# A nanobody against an RND transporter

The target is an RND transporter from Hydrogenophaga, and the sequence here may be a single domain of it. The site spans several strands and adjoining loops, with methionines, valines and a tyrosine among lysines.

Target sequence: MHQPSSRTLQRLAARLATTVLIGSATIAHSQTAPPAPASPAASPAASLPLVAAEVRKVDLRAGKITLKHGEIPNLEMPPMTMVFVVEDAALLDQLKPGDRVKFTADKRLGSYKVLTLQRDE

Starting nanobody (VHH), 117 residues: EVQLVESGGGLVQTGGSLRLSCTASGSTFSGFQTGWYRQVPGTQYELVAGILSDGSTNYEDSVKGRFTISRDNAKNTLYLQMNSLKPEDTGMYYCAGDLLGTDKFSWGQGTQVTVSS

Predicted structure:
């Protein structure tokens, strides 16, 4: 037995629009506007966001680092643990698991690369 | 359009085995970093097993020796063989990675693995 898609479930979403309109009027607050959420101005494409991370593993021989990192907005990545390529081995020389770092990353030539990395002090 | 479709999850007893599969359409796994991710309860996705862009593999310490990642390029399919399963392996498992023809990290919908004691 095949059921066509039911449109009834989609109609439940229409209730939300009505609630929003009514709620604005009920508070009777004369504030002209709350400030917008602090949306940062769009960062220039040449300035990548610094992301906090914890070092989980360093592979100096392969030029790779495993980072438990916060959100990476330019890659649309949520907080996660991931392996990155690091072409400049000097960035890895004194890192060990457990270190906290700030880094920038981007997708280059089919892989995710650390572009800058600094230890948190 | 790139799509990743996982299968092979389910309910299994402690000590059992499962094999997860992920088939890509609209792109290829070969030559790119792809892997299996597990959502850590409450906070973030963690890499369980990956095949890196140079073909090497990487595993989370808690699964080494029990899990094996592999790739069949002819079938455009990524696998995770999961042996000696433990209740702490329970979670939602996602096939994910960078793939040819995409600018973003691609994610599947996830497949549930539940390990009963």
């Amino acid at each position: 037995m095949h059921q066509p898609s039911s449109r009834t479930l989609q109609r439940l979403a229409a209730r939300l629009a009505t609630t929003v309109l009514i709620g604005s009027a009920t508070i009777a607050h004369s504030q002209t506007a709350p400030p917008a959420p602090a949306s940062p101005a769009a960062s220039p494409a040449a300035s990548l966001p610094l992301v906090a991370a914890e070092v989980r593993k360093v592979d100096l021989r392969a030029g790779k680092i495993t980072l438990k990192h916060g959100e990476i907005p330019n890659l649309e990545m949520p907080p996660m643990t991931m392996v990155f390529v690091v072409e400049d081995a000097a960035l890895l020389d004194q890192l060990k698991p457990g270190d906290r770092v700030k880094f920038t990353a981007d997708k280059r030539l089919g892989s995710y690369k650390v572009l800058t990395l600094q230890r948190d002090e | 359009e790139v799509q990743l479709v996982e299968s092979g999850g389910g309910l299994v007893q402690t000590g059992g085995s499962l094999r997860l599969s992920c088939t890509a359409s609209g792109s290829t796994f070969s030559g790119f970093q792809t892997g299996w991710y597990r959502q850590v309860p409450g906070t973030q996705y963690e890499l369980v097993a990956g095949i890196l862009s140079d073909g090497s593999t990487n595993y989370e310490d808690s699964v080494k020796g029990r899990f094996t990642i592999s790739r069949d390029n002819a079938k455009n399919t990524l696998y995770l063989q999961m042996n000696s399963l433990k209740p702490e392996d329970t979670g939602m498992y996602y096939c994910a990675g960078d793939l040819l023809g995409t600018d973003k990290f691609s994610w599947g919908q996830g497949t549930q693995v539940t390990v009963s004691s």

Every structure and outcome here is a computer prediction, and none is measured in a laboratory. Numbering is sequential along each chain and follows no antibody scheme.

At the start, the nanobody's framework lies along target P78 to T81. CDR1 reaches target V83, CDR2 faces target K57, K64 and V83, and CDR3 meets target E76, M77, M80, M82, K107 and Y112. Each trial edits the running best, initially the starting nanobody, and is compared with it.

## CDR2 and CDR3 along the target strands

Trial 1 combines F32->Y in CDR1 with D54->P and S56->Y in CDR2, and the modelled interaction is about unchanged. Beforehand, binder D54 forms a salt bridge with target K64, while binder F32 and S56 only graze target G110 and K64, respectively. Proline cannot keep that bridge, but the variant has no reliable pose, so its new contacts are unknown. The edits are not kept.

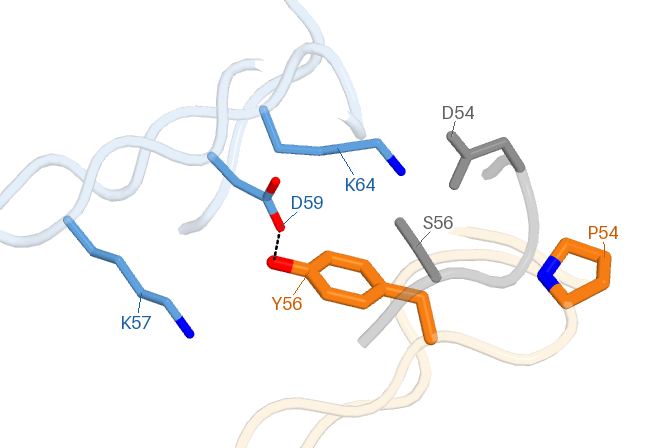
Binder edits S56->Y and D54->P are shown with target K57, D59 and K64, with old side chains gray, new ones orange and target residues blue. Throughout, dashed lines are the polar contacts of just the one model drawn; the text follows the consensus of the predictions, so the two can differ.

Trial 2, with D54->Y and F105->K, underperforms in silico and is dropped. Binder F105, in CDR3, rests against target M77, M80, M82 and Y112. Flexible, nonpolar methionines mould well around an aromatic ring, whereas a lysine's charge is costly to bury. That may explain the result, but the salt-bridging D54 goes too, and the variant cannot be placed with confidence.

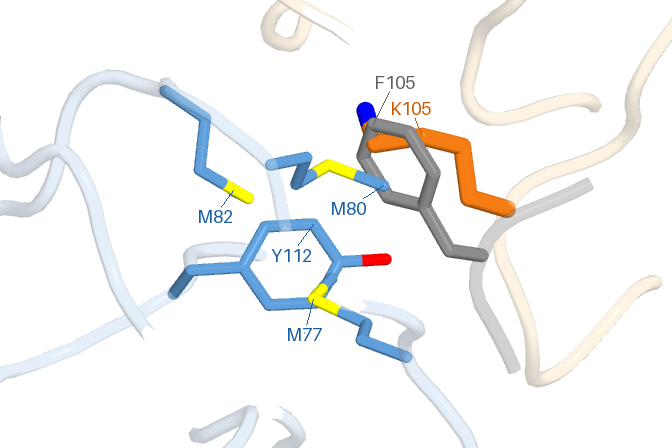
Binder edit F105->K is shown with target M77, M80, M82 and Y112.

Trial 3 makes S56->D and, in CDR3, L99->G, leaving predicted binding about the same. Binder D56 lies near target D59, a like charge, and G99 brushes target K107 as the leucine does. The pose shifts, costing binder Q44 its hydrogen bond to the target M80 backbone and binder D98 its packing against target K107. These apparent losses do not explain the level outcome. The running best stays.

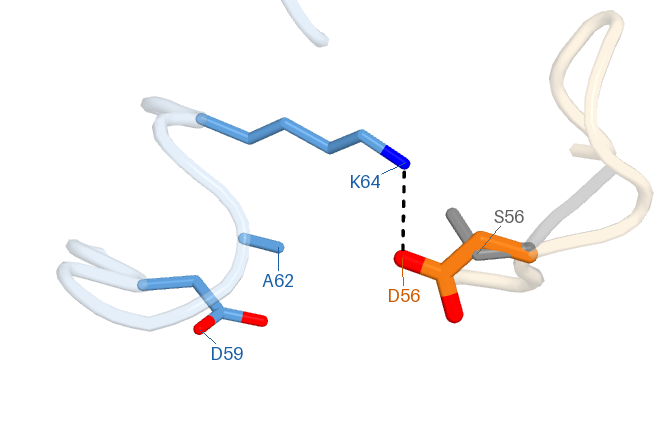
Binder edit S56->D appears with target D59, A62 and K64, with the old binder laid onto the new pose.

In trial 4, S53->G, L99->E and F105->M weaken the modelled interaction. Binder S53, in CDR2, only skims target S111, as binder L99 does target K107. Methionine keeps position 105 nonpolar but lacks a flat ring, and glycine may loosen CDR2. With no dependable pose, either explanation is tentative. None of the edits is retained.

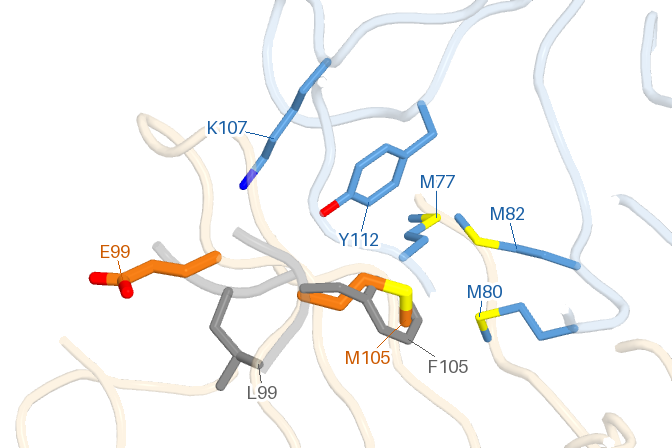
Binder edits F105->M and L99->E appear with target M77, M80, M82, K107 and Y112, with the variant laid onto the earlier pose.

Trial 5 brings L52->D, S53->K and F105->L, and performs about as well in silico as the running best, which stays. Binder L52, in CDR2, lies against target K64 and V83 before the edit. Aspartate might pair with that lysine, and leucine at 105 might suit the target methionines, but the new pose is too uncertain to tell. In this combination, losing F105 carries no net predicted cost.

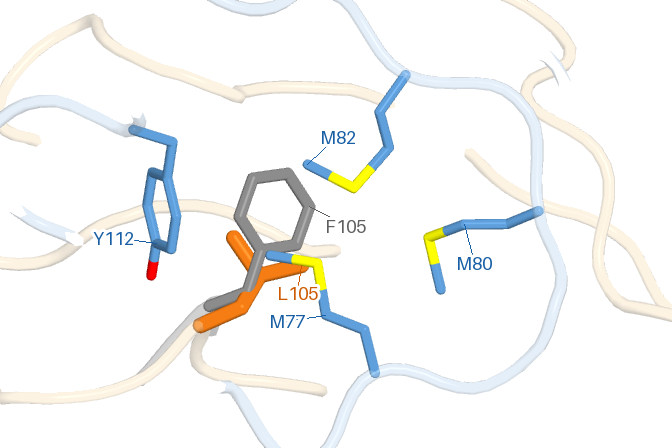
Binder edit F105->L is shown with target M77, M80, M82 and Y112.

Trial 6 pairs F32->Y with N58->F in CDR2, and the variant is predicted to bind more tightly. Binder N58 hydrogen-bonds to target K57, whereas F58 leans on target T66, whose methyl group offers a ring some nonpolar surface. Binder Y32 makes no steady contact, where F32 grazes target G110. The contacts point toward F58, although neither edit is tested alone. Both enter the running best.

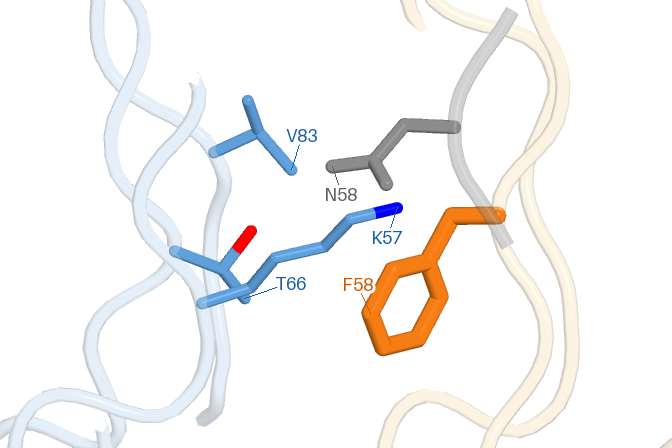
Binder edit N58->F is shown with target K57, T66 and V83.

## Target K64 and the methionine patch

With D54->E and F105->S in trial 7, the modelled interaction gets weaker. Glutamate keeps the charge that pairs with target K64 but lengthens its reach. Small, polar serine probably covers little of the methionine patch beneath binder F105. No trustworthy pose separates these effects, and both edits are discarded.

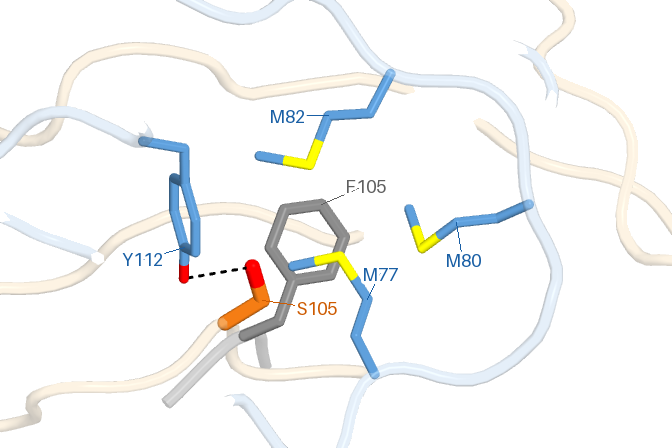
Binder edit F105->S is shown with target M77, M80, M82 and Y112.

Trial 8 tries D54->V and F105->I, and underperforms in silico by a wide margin. Valine cannot form the bridge to target K64. Isoleucine is nonpolar, like the leucine of trial 5, but branches nearer the backbone and may fit the methionines differently. The pose is unresolved, so this is only an inference. The running best is unchanged.

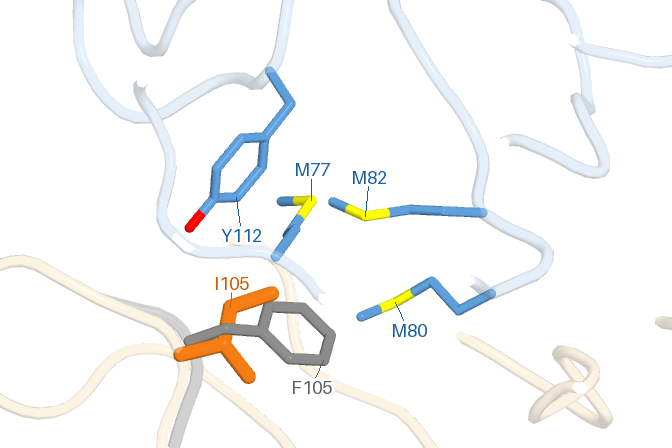
Binder edit F105->I is shown with target M77, M80, M82 and Y112.

Trial 9, carrying L52->R, F58->W and F105->P, is predicted to bind far more weakly and is set aside. In the running best, binder L52 sits against target V83, F58 against target T66, and F105 on the methionine patch. The edits bring charge, extra bulk and a backbone constraint to these respective spots. Any could be disruptive, and no reliable pose shows which.

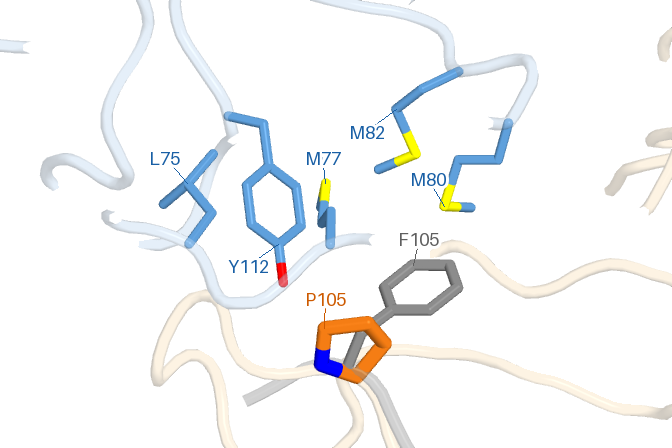
Binder edit F105->P appears with target L75, M77, M80, M82 and Y112, with the variant laid onto the earlier pose.

## CDR1 and the surface around target M82

Trial 10 introduces Q33->T in CDR1 with S53->W and D54->W, and the modelled interaction gets much weaker. Before the edits, binder Q33 lightly touches target M82 and V83, S53 has no steady partner, and D54 bridges to target K64. Adjacent tryptophans remove that charge and may crowd CDR2, though the variant's placement is uncertain. The edits are not carried forward.

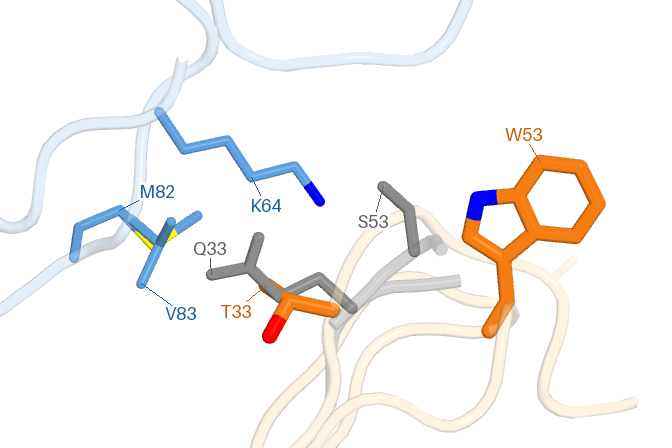
Binder edits Q33->T and S53->W appear with target K64, M82 and V83, with the variant laid onto the earlier pose.

Trial 11 introduces Q33->M with L99->F and L100->A in CDR3, and greatly outperforms the running best in silico. Binder M33 settles against target M82, which the polar glutamine only skims. Binder F99 gains a light touch on target K107, and position 100 still has no steady contact. The unedited binder Y32 now lies against target M82 and V83 and hydrogen-bonds to the V83 backbone, while binder Q44 loses its packing with target M80. A closer fit of CDR1 is a plausible cause, but no single edit can take the credit. All three join the running best.

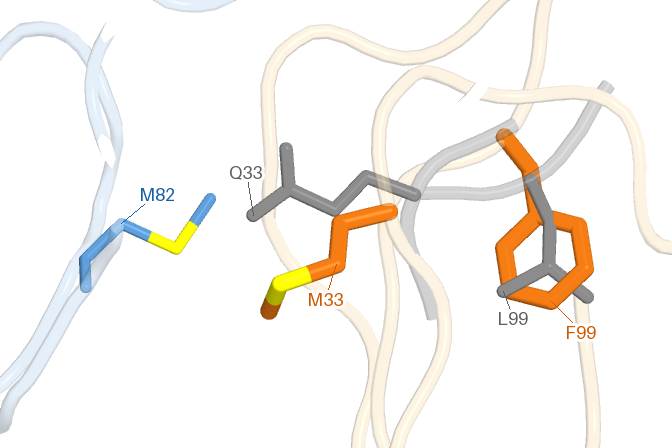
Binder edits Q33->M and L99->F appear with target M82, with the old binder laid onto the new pose.

Trial 12 applies Y32->F, S53->A and D54->E, and predicted binding is far weaker. In the running best, binder Y32 nestles among target M82, V83, V85, S111 and Y112, with its hydrogen bond to the V83 backbone. Phenylalanine lacks the hydroxyl, which may matter now that this residue is engaged. However, the other edits alter the residues facing target S111 and K64, and no clear pose emerges. All three are dropped.

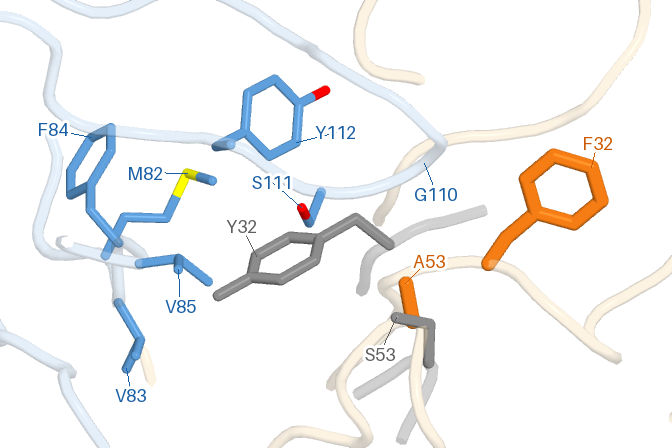
Binder edits Y32->F and S53->A are shown with target M82 to V85 and G110 to Y112.

## Around target K107, S111 and V83

In trial 13, S53->V and F99->H make the modelled interaction much weaker. Binder S53 and F99 have only glancing contacts, with target S111 and K107 respectively, and neither replacement holds a steady one. Such small changes do not explain so large a drop. The running best stands.

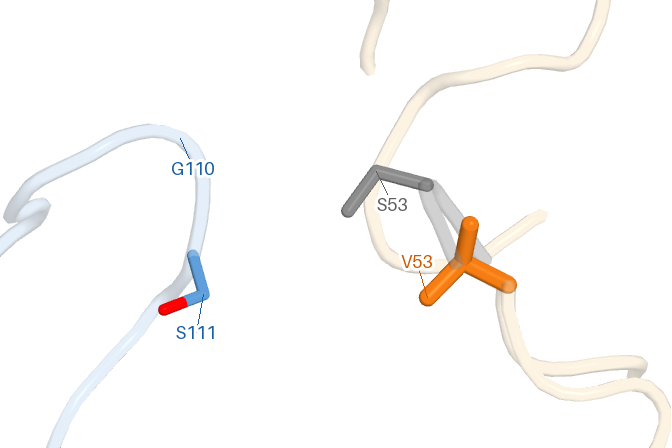
Binder edit S53->V is shown with target G110 and S111.

Trial 14 edits CDR3 with F99->L and D103->E, and the variant underperforms in silico. Binder position 99 loses its touch on target K107, while position 103 moves from grazing target L75 to grazing K107 and Y112. The pose shifts, bringing binder M33 against target V83 and costing binder F105 its packing with target M77. Together with trial 13, this suggests that F99 may help position CDR3, though neither trial isolates it. The edits are not kept.

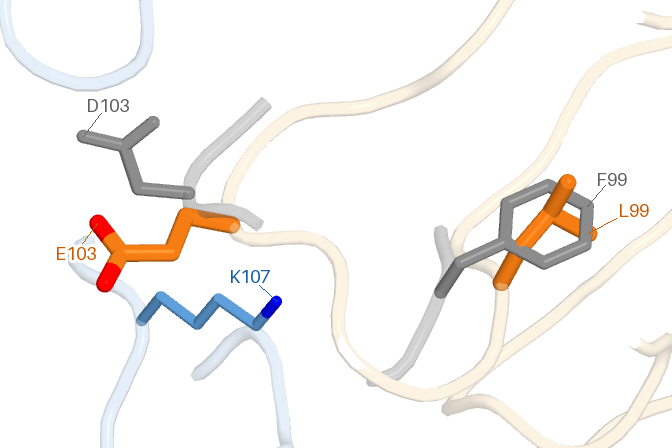
Binder edits D103->E and F99->L appear with target K107, with the old binder laid onto the new pose.

Trial 15 combines L52->F with T102->V in CDR3, and the modelled interaction gets stronger. Binder L52 lies against target K64 and V83, whereas F52 keeps only V83, a nonpolar partner suited to a ring. Binder V102 brushes target K107 as the threonine does. Elsewhere, binder Y45 gains packing with target M80, and binder D98 gains a hydrogen bond to target Y112. Binder Y32 loses its packing with target V83, and binder D54 loses its salt bridge to target K64. The benefit may come from this broader readjustment, and both edits pass into the running best.

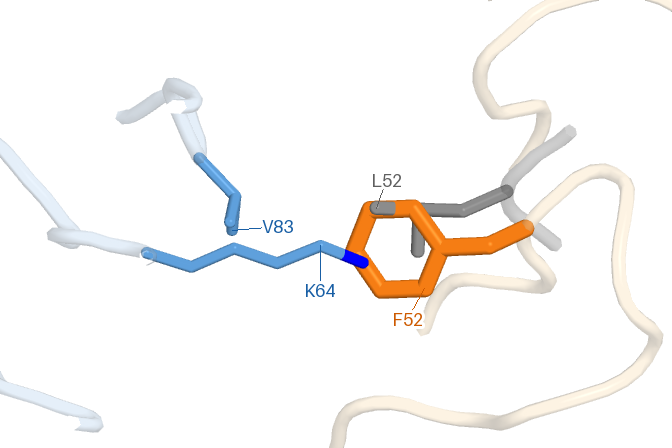
Binder edit L52->F is shown with target K64 and V83.

Trial 16 makes D98->E and F105->T in CDR3, and the variant is predicted to bind far more weakly. Before the edits, binder D98 forms a salt bridge with target K107 and both touches and hydrogen-bonds to target Y112, while binder F105 covers target M77, M80 and M82. A longer acid may misalign the polar contacts, and threonine offers much less nonpolar surface. No reliable pose confirms either idea, and the edits are discarded.

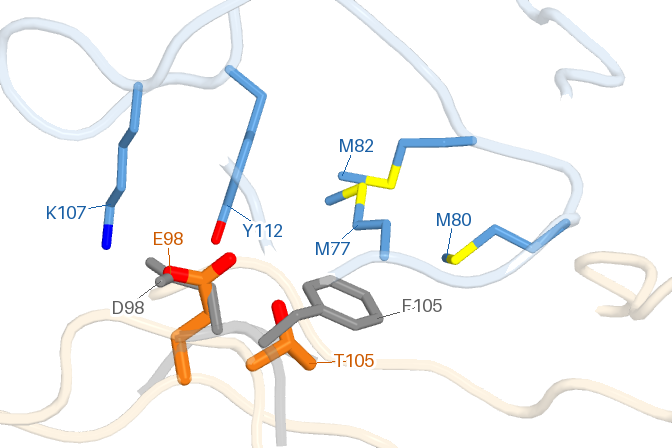
Binder edits D98->E and F105->T appear with target M77, M80, M82, K107 and Y112, with the variant laid onto the earlier pose.

## The whole interface

The overall best is the design from trial 15, carrying F32->Y, Q33->M, L52->F, N58->F, L99->F, L100->A and T102->V. It far outperforms the starting nanobody in silico, and its interface is predicted with moderate confidence.

Final sequence: EVQLVESGGGLVQTGGSLRLSCTASGSTFSGYMTGWYRQVPGTQYELVAGIFSDGSTFYEDSVKGRFTISRDNAKNTLYLQMNSLKPEDTGMYYCAGDFAGVDKFSWGQGTQVTVSS

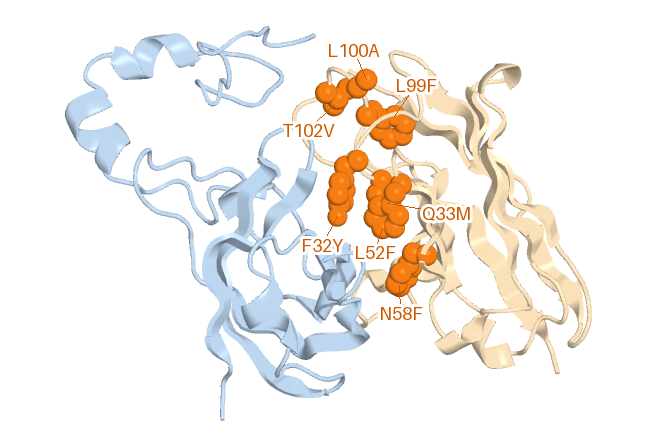
The final complex shows the target in pale blue and the binder in pale orange, with side chains that differ from the start as orange spheres.

The predictions favor aromatic and other nonpolar side chains over the target's methionines and valines. Binder F105 covers target M77, M80 and M82, and binder M33 meets M82. Binder F52 and F58 share target V83, with F58 also on target T66. Tyrosine at binder position 32 combines broad packing with a hydrogen bond to the target V83 backbone. The unedited framework residues Y37, Q44, Y45, L47 and W107 line target P78 to T81, with Y45 pairing backbone to backbone. Complementary charges complete the site: binder D98 with target K107, and binder K104 with target E76.

The predictions also favor keeping binder F99, despite its slight contact. They give no support to replacing binder D54, although its salt bridge appears dispensable. Because edits always come in groups, these preferences are inferences. The changes to avoid are those that remove the Y32 hydroxyl, lengthen D98 or take the ring from F105, where only the variant carrying leucine holds level in silico.